# Computed swaps in a nanobody against the transcriptional activator BglJ

## The starting design and how it sits

The target was BglJ, a DNA-binding transcriptional activator; the sequence used may be one domain of it. The binder was a nanobody of 122 residues. Both are numbered sequentially from the first residue shown, so binder positions may differ from those of standard antibody schemes.

Target sequence: MENRIAKGNVALIEKCVMSSIGMKSLFDAFPDCQYKLHIFPTQSAFQKAMLSTPFSVVIFSLSAMREDRRMGLAYLAELAVNFPRVRRLVIADDDAEARLIDSLSPSPLDGVLSKASSLAQFAGKALFIIEQ

Starting binder sequence: QVQLQESGGGLVQAGGSLRLSCAVSGSSISDMLMGWYRQAPGKQREFVASITTGGSTDYRDSVKGRFTISRDNAKNTVYLQMNSLKPEDTAVYYCNALKASGNEPSPFISYWGQGTQVTVSS

Folding the sequences together gives this model.
Amino acid sequence: MENRIAKGNVALIEKCVMSSIGMKSLFDAFPDCQYKLHIFPTQSAFQKAMLSTPFSVVIFSLSAMREDRRMGLAYLAELAVNFPRVRRLVIADDDAEARLIDSLSPSPLDGVLSKASSLAQFAGKALFIIEQ
Amino acid sequence: QVQLQESGGGLVQAGGSLRLSCAVSGSSISDMLMGWYRQAPGKQREFVASITTGGSTDYRDSVKGRFTISRDNAKNTVYLQMNSLKPEDTAVYYCNALKASGNEPSPFISYWGQGTQVTVSS
């Protein structure tokens, strides 16, 4: 894991410790990953970090969005206005939720991921969205 | 009340330089993300450069290497040094400040200056 030089920053807003550990492990497992993962359990920590760290991508877990009513679609739209160069992703708990969110039109999101995906499918879709 | 005042715009020949300043009053910029945007007639406002509270910078690809954003928290001022100017850089340049909000539903408070005209002739 040494000598990985981060070329961009990824924020994950996630309150579940086990999901956070899983996502950290996923990022650490990619041999060519050039992105540094930052995990925020709260909206306020994330908001402060957005002003100090140049993120390329922000990923919201759907469960964190449900627990904090301020992190709804209006919140995502405000991020798009204020940070037009930052991609916005949501991780849904399953494929059905992912399809429902992905069907929104217009959408403030650049993509939707599902926790039910295989590791390879998840990583491939995430990298495709991030690198567009 | 927070106010942003741009200065330093003007008419310049292609290849020339200008330095824009954005003086902020009513609050410290130390906890703000500062940026420059520009808008040419008939076009949408576009990102030019930004600088985080910690000094990390980002640039639009077309200005990278020619423009430099900097901040001076002691003077409460942000600068945009514009070198090797091109006619396509002609626009009104706006200073922007972004501060975290404690209020719902808007997670950030955005402040804008009135703009300063930059005109680059061939």
């Amino acid at each position: 894991m040494e000598n990985r030089i981060a070329k961009g920053n990824v924020a994950l807003i996630e309150k579940c410790v086990m999901s956070s550990i899983g996502m950290k492990s996923l990022f650490d497992a990619f041999p060519d990953c050039q992105y540094k993962l930052h995990i925020f359990p709260t909206q306020s920590a994330f908001q402060k970090a957005m002003l100090s760290t140049p993120f390329s991508v922000v990923i919201f877990s759907l469960s964190a969005m449900r627990e904090d009513r301020r992190m709804g679609l209006a919140y995502l739209a405000e991020l798009a206005v204020n940070f037009p160069r930052v991609r916005r992703l949501v991780i849904a708990d399953d494929d059905a939720e992912a399809r429902l969110i992905d069907s929104l039109s217009p959408s403030p999101l650049d993509g939707v991921l599902s926790k039910a995906s295989s590791l390879a499918q998840f990583a491939g879709k995430a990298l495709f969205i991030i690198e567009q | 009340q927070v106010q942003l005042q741009e200065s330093g715009g003007g008419l310049v020949q292609a290849g020339g330089s200008l330095r824009l300043s954005c003086a902020v009053s009513g609050s410290s910029i130390s906890d703000m993300l500062m940026g420059w945007y520009r808008q040419a007639p008939g076009k949408q406002r576009e990102f030019v450069a930004s600088i985080t509270t910690g000094g990390s910078t980002d640039y639009r690809d077309s200005v990278k290497g020619r423009f430099t954003i900097s901040r001076d928290n002691a003077k409460n001022t942000v600068y945009l040094q514009m070198n090797s100017l091109k006619p396509e850089d002609t626009a009104v340049y706006y200073c922007n400040a972004l501060k975290a909000s404690g209020n719902e539903p808007s997670p950030f408070i955005s402040y804008w200056g009135q703009g300063t005209q930059v005109t680059v002739s061939s």

The structures and outcomes below all came from computation, not the bench; they are reasonable estimates of binding, and none has been tested.

The modelled site combined helical target residues, among them Q47, M50, L51, Y75, E78, L79 and N82, with loop residues such as P54, R70, F83 and R85. Much of it was hydrophobic, with charged arginines at R70 and R85.

In the starting design, the binder's CDR3 supplied the broadest contact. F108 lay against Q47, M50, L51, L79 and F83, L98 touched L51, N82 and F83, and P107 met Q47, Y75 and E78. E104 formed a salt bridge with R70. From CDR1, L33 rested on L51. In CDR2, T52 and T53 hydrogen-bonded with the target's S52 and L51, S56 touched P54, and D58 paired with R85.

Each trial applied one or two swaps to the running best, which was replaced only when a trial scored above it.

## Trial 1: L33N and S56G

Trial 1 combined L33N in CDR1 with S56G in CDR2, and it scored far below the running best, which stayed as it was. Before the swaps, L33 touched the target's L51 and S56 touched P54. The model did not place the new version with confidence, so its contacts cannot be read. Asparagine is polar and probably suited hydrophobic L51 less well than leucine did, but the two swaps' effects cannot be separated.

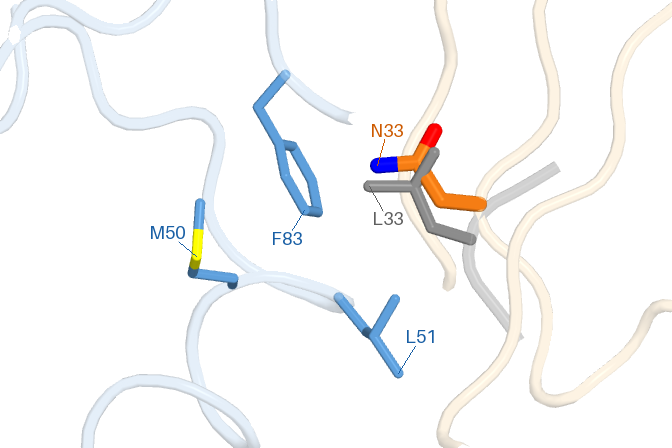
Close-up of L33N, with the old side chain in gray, the new one in orange and the target's M50, L51 and F83 in blue. These views use one predicted model apiece and draw its polar contacts as dashes; some don't hold up in repeat predictions, and the text doesn't count them.

## Trial 2: T53F and D58Y

Trial 2 put aromatic residues at two CDR2 positions, T53F and D58Y. Predicted affinity was much lower, and the running best was kept. T53 had shared a backbone-to-backbone hydrogen bond with the target's L51 and packed against it, while D58 had formed a salt bridge with R85. No reliable placement emerged for either new side chain. Tyrosine carries no negative charge to pair with R85, which may be part of the cause, though T53F could equally be responsible.

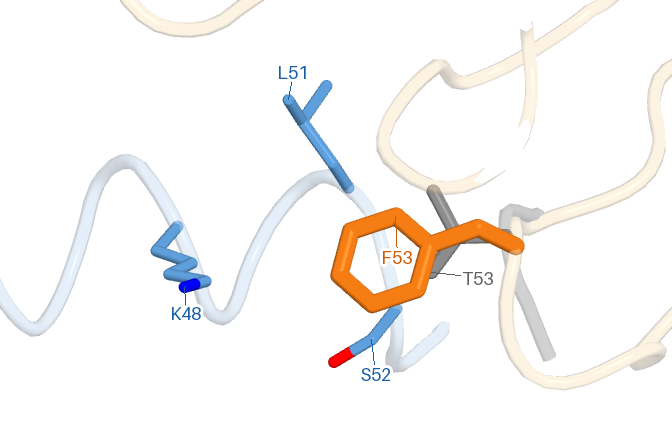
Close-up of T53F near the target's K48, L51 and S52.

## Trial 3: D58Q and L98F

Trial 3 joined D58Q in CDR2 to L98F in CDR3 and was predicted to impair binding, so neither swap was carried forward. Q58 lost the salt bridge with the target's R85 and leaned on P54 instead. F98 still touched N82 and F83 but no longer L51. Nearby, L33 gained contact with F83, and the side chains of Y37 and T53 gained hydrogen bonds to the backbones of N82 and L51, while T52 lost its bond to the backbone of S52. Replacing a charged partner of R85 with a neutral one plausibly cost more than these gains returned, but L98F may have contributed.

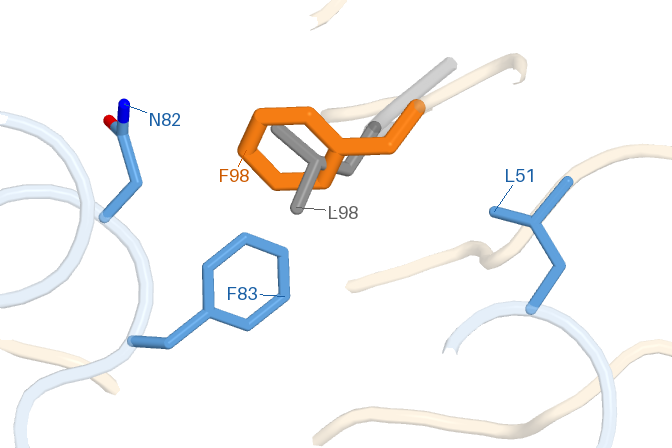
Close-up of L98F beside the target's L51, N82 and F83.

## Trial 4: L98Y and S110D

Trial 4 made two CDR3 swaps, L98Y and S110D. The pair was expected to be a far weaker binder than the running best, which did not change. L98 had packed against the target's L51, N82 and F83, whereas S110 had only grazed N82. The altered binder could not be positioned confidently, so the model offers no view of what replaced those contacts, and the pair does not show which swap did the harm.

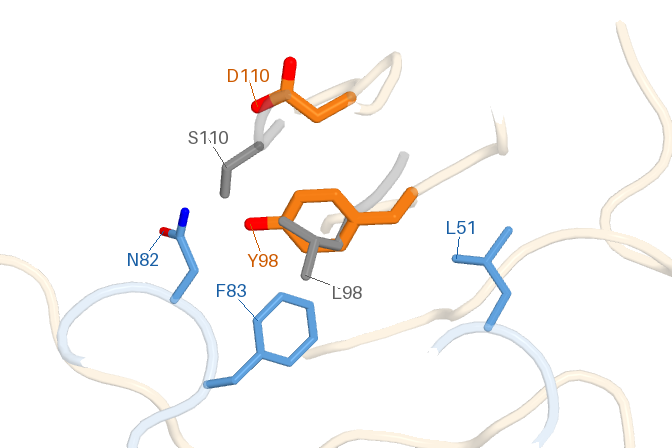
Close-up of L98Y and S110D with the target's L51, N82 and F83.

## Trial 5: G54R and G102E

Trial 5 paired G54R in CDR2 with G102E in CDR3. It scored above the running best, and both swaps were carried forward. Neither glycine had held a steady contact with the target. R54 now packed against the target's S52, while E102 still made no lasting contact. The longer arginine side chain probably helped by reaching a surface that glycine left uncovered, but the trial does not isolate it from G102E.

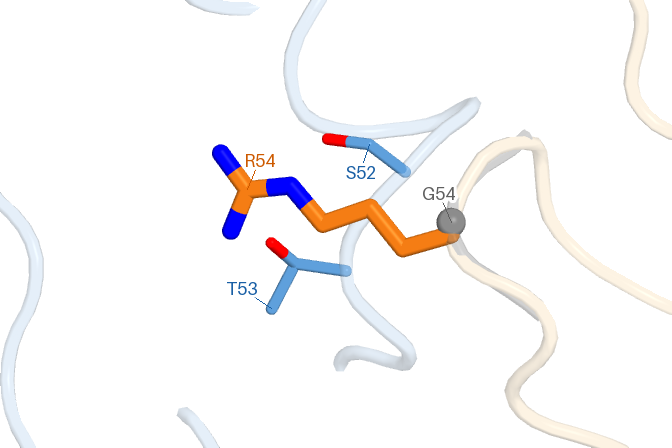
Close-up of G54R near the target's S52 and T53.

## Trial 6: S56K and F108L

Trial 6 brought together S56K in CDR2 and F108L in CDR3, and the result scored below the running best, which was retained. K56 kept the contact with the target's P54 that S56 had made. L108 held on to Q47, L51 and F83 but lost M50 and L79. Elsewhere, L98 came away from L51, and the backbone of P107 lost its hydrogen bond to Q47. Leucine is smaller than phenylalanine and lacks its ring, a likely reason for the thinner contact, although S56K was not tested separately.

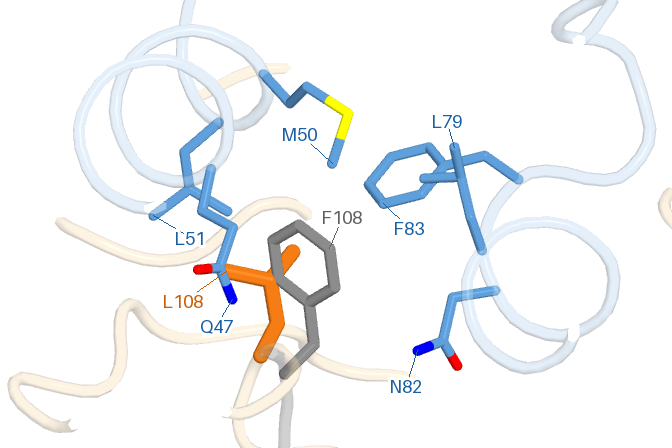
Close-up of F108L among the target's Q47, M50, L51, L79, N82 and F83.

## Trial 7: D58N and P107G

Trial 7 tested D58N in CDR2 alongside P107G in CDR3. Predicted affinity fell sharply, and the running best stood. N58 only grazed the target's R85, where D58 had formed a salt bridge. G107 kept the backbone hydrogen bond to Q47 but lost the packing of P107 on Q47, Y75 and E78. S106 picked up contact with E78, while E104 no longer packed on R70. The drop fits the loss of both a charge pair and a side chain at the interface, in proportions the trial cannot reveal.

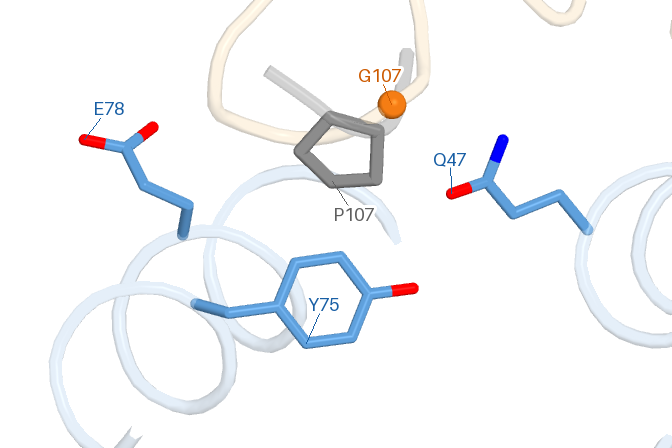
Close-up of P107G by the target's Q47, Y75 and E78.

## Trial 8: L33A and T52P

Trial 8 joined L33A in CDR1 to T52P in CDR2, and it was predicted to impair binding severely; the running best remained in place. There, L33 packed on the target's L51 and F83, and the side chain of T52 hydrogen-bonded to the backbone of S52. The new pair had no dependable modelled placement. Alanine offers less hydrophobic surface than leucine, and proline's side chain cannot form a hydrogen bond, so either swap could have contributed.

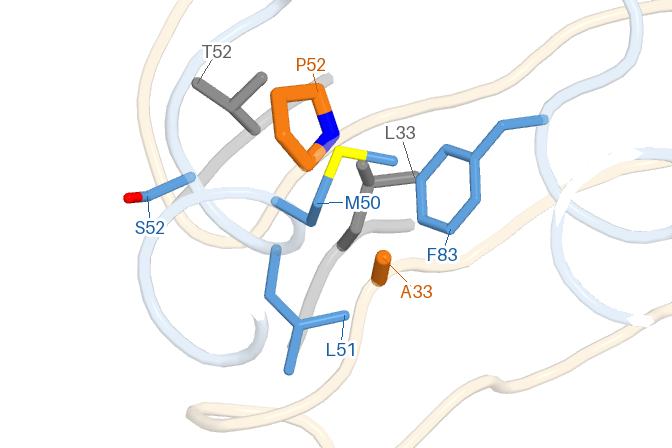
Close-up of T52P and L33A near the target's M50, L51, S52 and F83.

## Trial 9: D31V and T53M

Trial 9 changed D31V in CDR1 and T53M in CDR2. The result scored far below the running best, which carried on unchanged. D31 had made only marginal contact with the target's L51. T53 was more engaged, packing on L51 and hydrogen-bonding to its backbone through both its own backbone and its side chain. Methionine lacks threonine's hydroxyl, so the side-chain bond was probably lost, but the new arrangement was too uncertain to confirm this or to clear D31V.

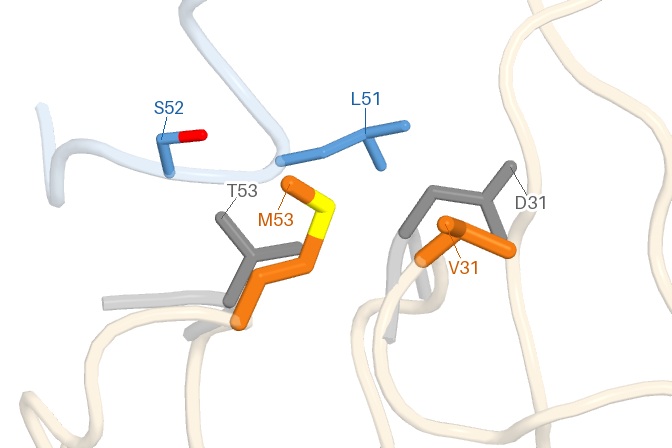
Close-up of T53M and D31V beside the target's L51 and S52.

## Trial 10: L33Y

Trial 10 made the single CDR1 swap L33Y, which was expected to give a stronger binder and became part of the running best. Y33 rested on the target's L51 and F83, just as L33 had. The backbone of Y59 gained a hydrogen bond to R85, while L98 lost contact with L51. Tyrosine's larger, aromatic side chain may suit this hydrophobic pair better, though the list of direct contacts did not grow.

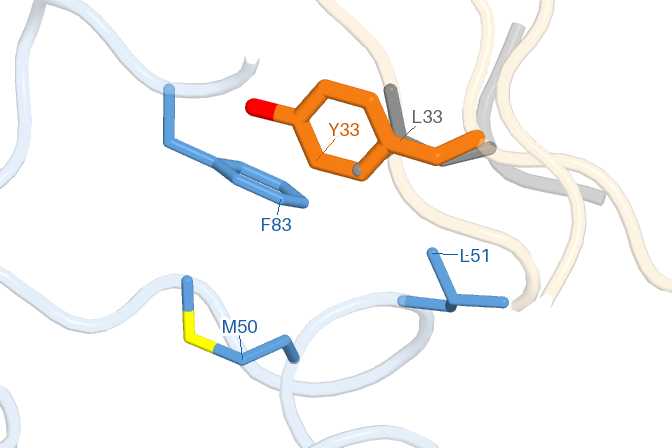
Close-up of L33Y with the target's M50, L51 and F83.

## Trial 11: T52R

Trial 11 tested T52R alone in CDR2, and it scored below the running best, so threonine was kept. T52 had packed on the target's S52 and hydrogen-bonded to its backbone. R52 hydrogen-bonded to the backbones of M50 and T53 and packed on L51, S52, T53 and P54. L98 also regained L51, but F47 lost R85. On paper the arginine made more contacts, so the contacts do not readily explain the decline.

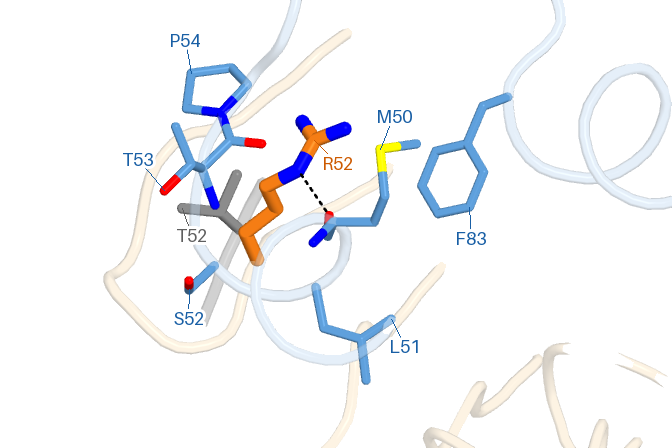
Close-up of T52R among the target's M50, L51, S52, T53, P54 and F83.

## Trial 12: L98Y

Trial 12 made the CDR3 swap L98Y on its own. Predicted affinity was far lower, and the running best was left alone. L98 had packed on the target's N82 and F83. Y98 kept N82 and added a side-chain hydrogen bond to its backbone, but lost F83. T52 also lost its hydrogen bond to the backbone of S52, and P107 lost contact with E78. The bulkier, more polar tyrosine appears to fit poorly here, and its new hydrogen bond did not compensate.

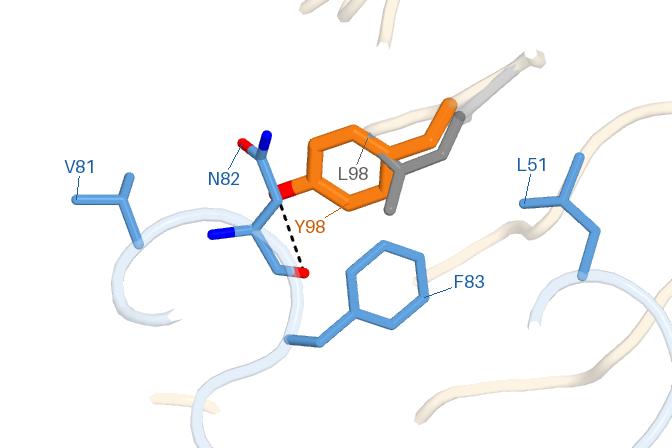
Close-up of L98Y near the target's L51, V81, N82 and F83.

## Trial 13: S101N and S110R

Trial 13 combined two CDR3 swaps, S101N and S110R, and was predicted to bind less well than the running best, which was not replaced. The backbone of N101 formed a hydrogen bond to the target's Q47, which S101 had only grazed. R110 packed on N82 and hydrogen-bonded to both its side chain and its backbone, and L98 regained L51. Every listed change was a gain, so the contacts leave the poorer score unexplained.

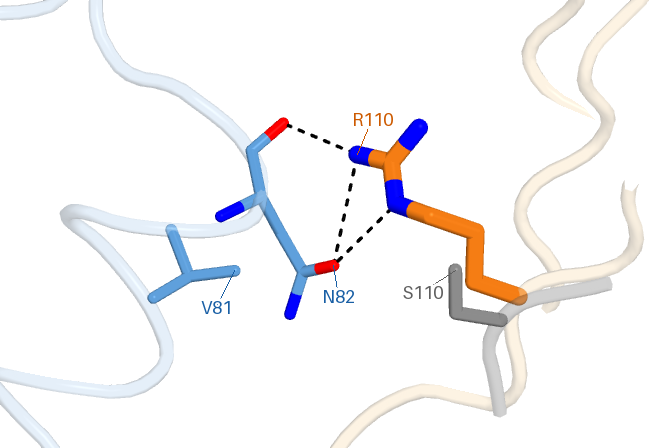
Close-up of S110R beside the target's V81 and N82.

## Trial 14: L98I and F108W

Trial 14 paired L98I with F108W in CDR3. It scored above the running best, and both swaps were carried forward. I98 kept the contacts of L98 with the target's N82 and F83. W108 held Q47, M50, L79 and F83, gave up L51, and added F46, Y75 and E78, along with a side-chain hydrogen bond to the backbone of Q47. Y37 also reached P84. Tryptophan's larger aromatic surface probably accounts for the wider contact, but the share owed to L98I is unknown.

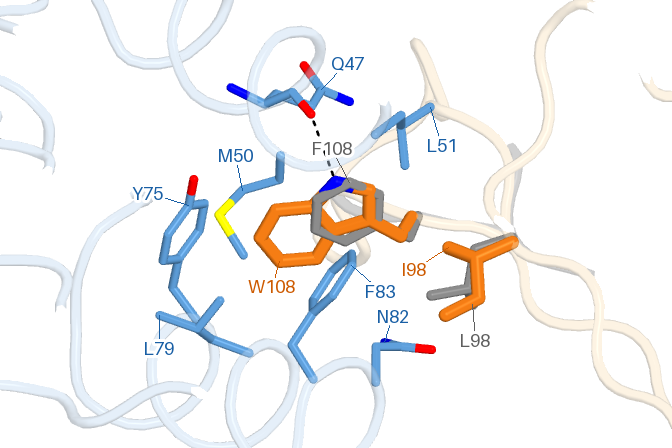
Close-up of F108W and L98I with the target's Q47, M50, L51, Y75, L79, N82 and F83.

## Trial 15: N103T

Trial 15 made one CDR3 swap, N103T, and scored level with the running best, which was kept. Neither N103 nor T103 held a steady contact with the target, which fits the lack of any clear effect.

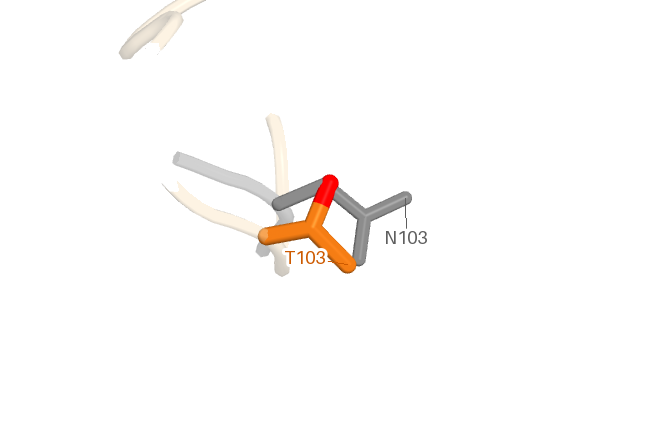
Close-up of N103T, with no target residue close enough to be drawn.

## Trial 16: E104A and P105E

Trial 16 combined E104A and P105E in CDR3. Predicted affinity was essentially unchanged, so the swaps were not adopted. E104 had packed on the target's R70 and formed a salt bridge with it; A104 barely reached that residue. Neither P105 nor E105 made steady contact. The salt bridge may therefore add little, unless P105E offset its loss in a way the contacts do not show.

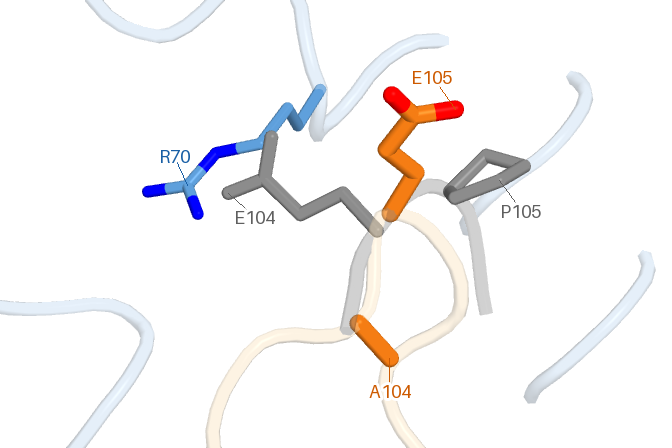
Close-up of E104A and P105E near the target's R70.

## Trial 17: N103T and P105E

Trial 17 put N103T and P105E together, with no meaningful change in predicted binding, and the running best stayed. Neither position touched the target steadily before or after. The side chain of T53 lost its hydrogen bond to the backbone of L51, yet the score hardly moved.

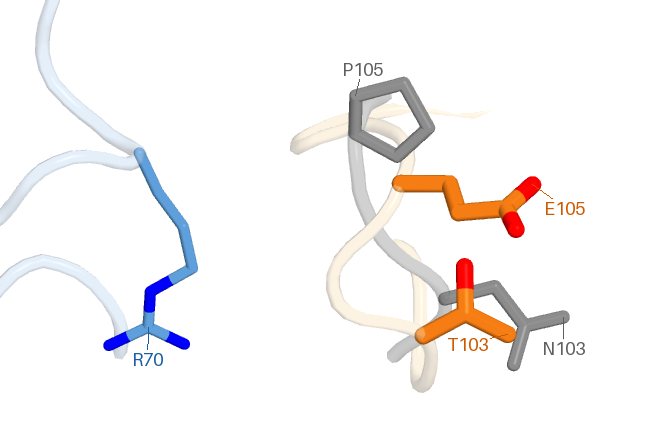
Close-up of P105E and N103T near the target's R70.

## The final design

The overall best was the design reached in trial 14, carrying G54R, G102E, L33Y, L98I and F108W. It scored far above the starting design, and its interface was modelled with confidence.

Final binder sequence: QVQLQESGGGLVQAGGSLRLSCAVSGSSISDMYMGWYRQAPGKQREFVASITTRGSTDYRDSVKGRFTISRDNAKNTVYLQMNSLKPEDTAVYYCNAIKASENEPSPWISYWGQGTQVTVSS

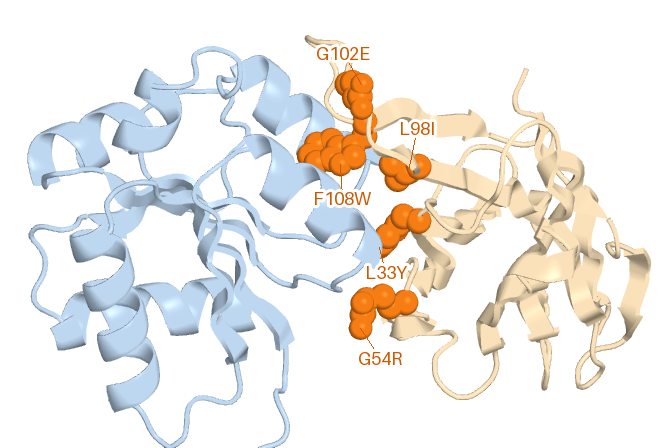
The whole final complex, with the target in pale blue, the binder in pale orange and the side chains that differ from the start as orange spheres.

## What this target wants from a binder

The predictions favor a broad aromatic side chain at binder position 108, set against the target's Q47, M50, L79 and F83. Tryptophan appeared in a better-scoring pair and leucine in a poorer one, though neither was tested alone. Position 33 favored tyrosine, against L51 and F83; this was the clearest gain, since the swap stood alone. Asparagine and alanine there appeared only in pairs that scored far lower.

Position 98 favored a compact aliphatic side chain against N82 and F83. Tyrosine was strongly disfavored even by itself, phenylalanine appeared in a poorer pair, and isoleucine was accepted in a better one.

In CDR2, the predictions favor keeping threonine at 52 and 53, beside the target's S52 and L51. Arginine at 52 scored lower alone, despite its added contacts; the other replacements at these positions were tested only in pairs. Aspartate at 58 is best kept opposite R85, since tyrosine, glutamine and asparagine all came in losing pairs. Keeping proline at 107, against Q47, Y75 and E78, is also favored, with the same caution about pairing. Arginine at 54 is a reasonable choice, though its gain arrived together with G102E.

Positions 103 and 105 seemed tolerant, and the salt bridge from E104 to R70 looked dispensable in the one pair that removed it. The broader lesson is to avoid polar or undersized replacements at the hydrophobic center, and not to assume that extra contacts mean stronger predicted binding: T52R and the S101N and S110R pair gained contacts and still scored lower.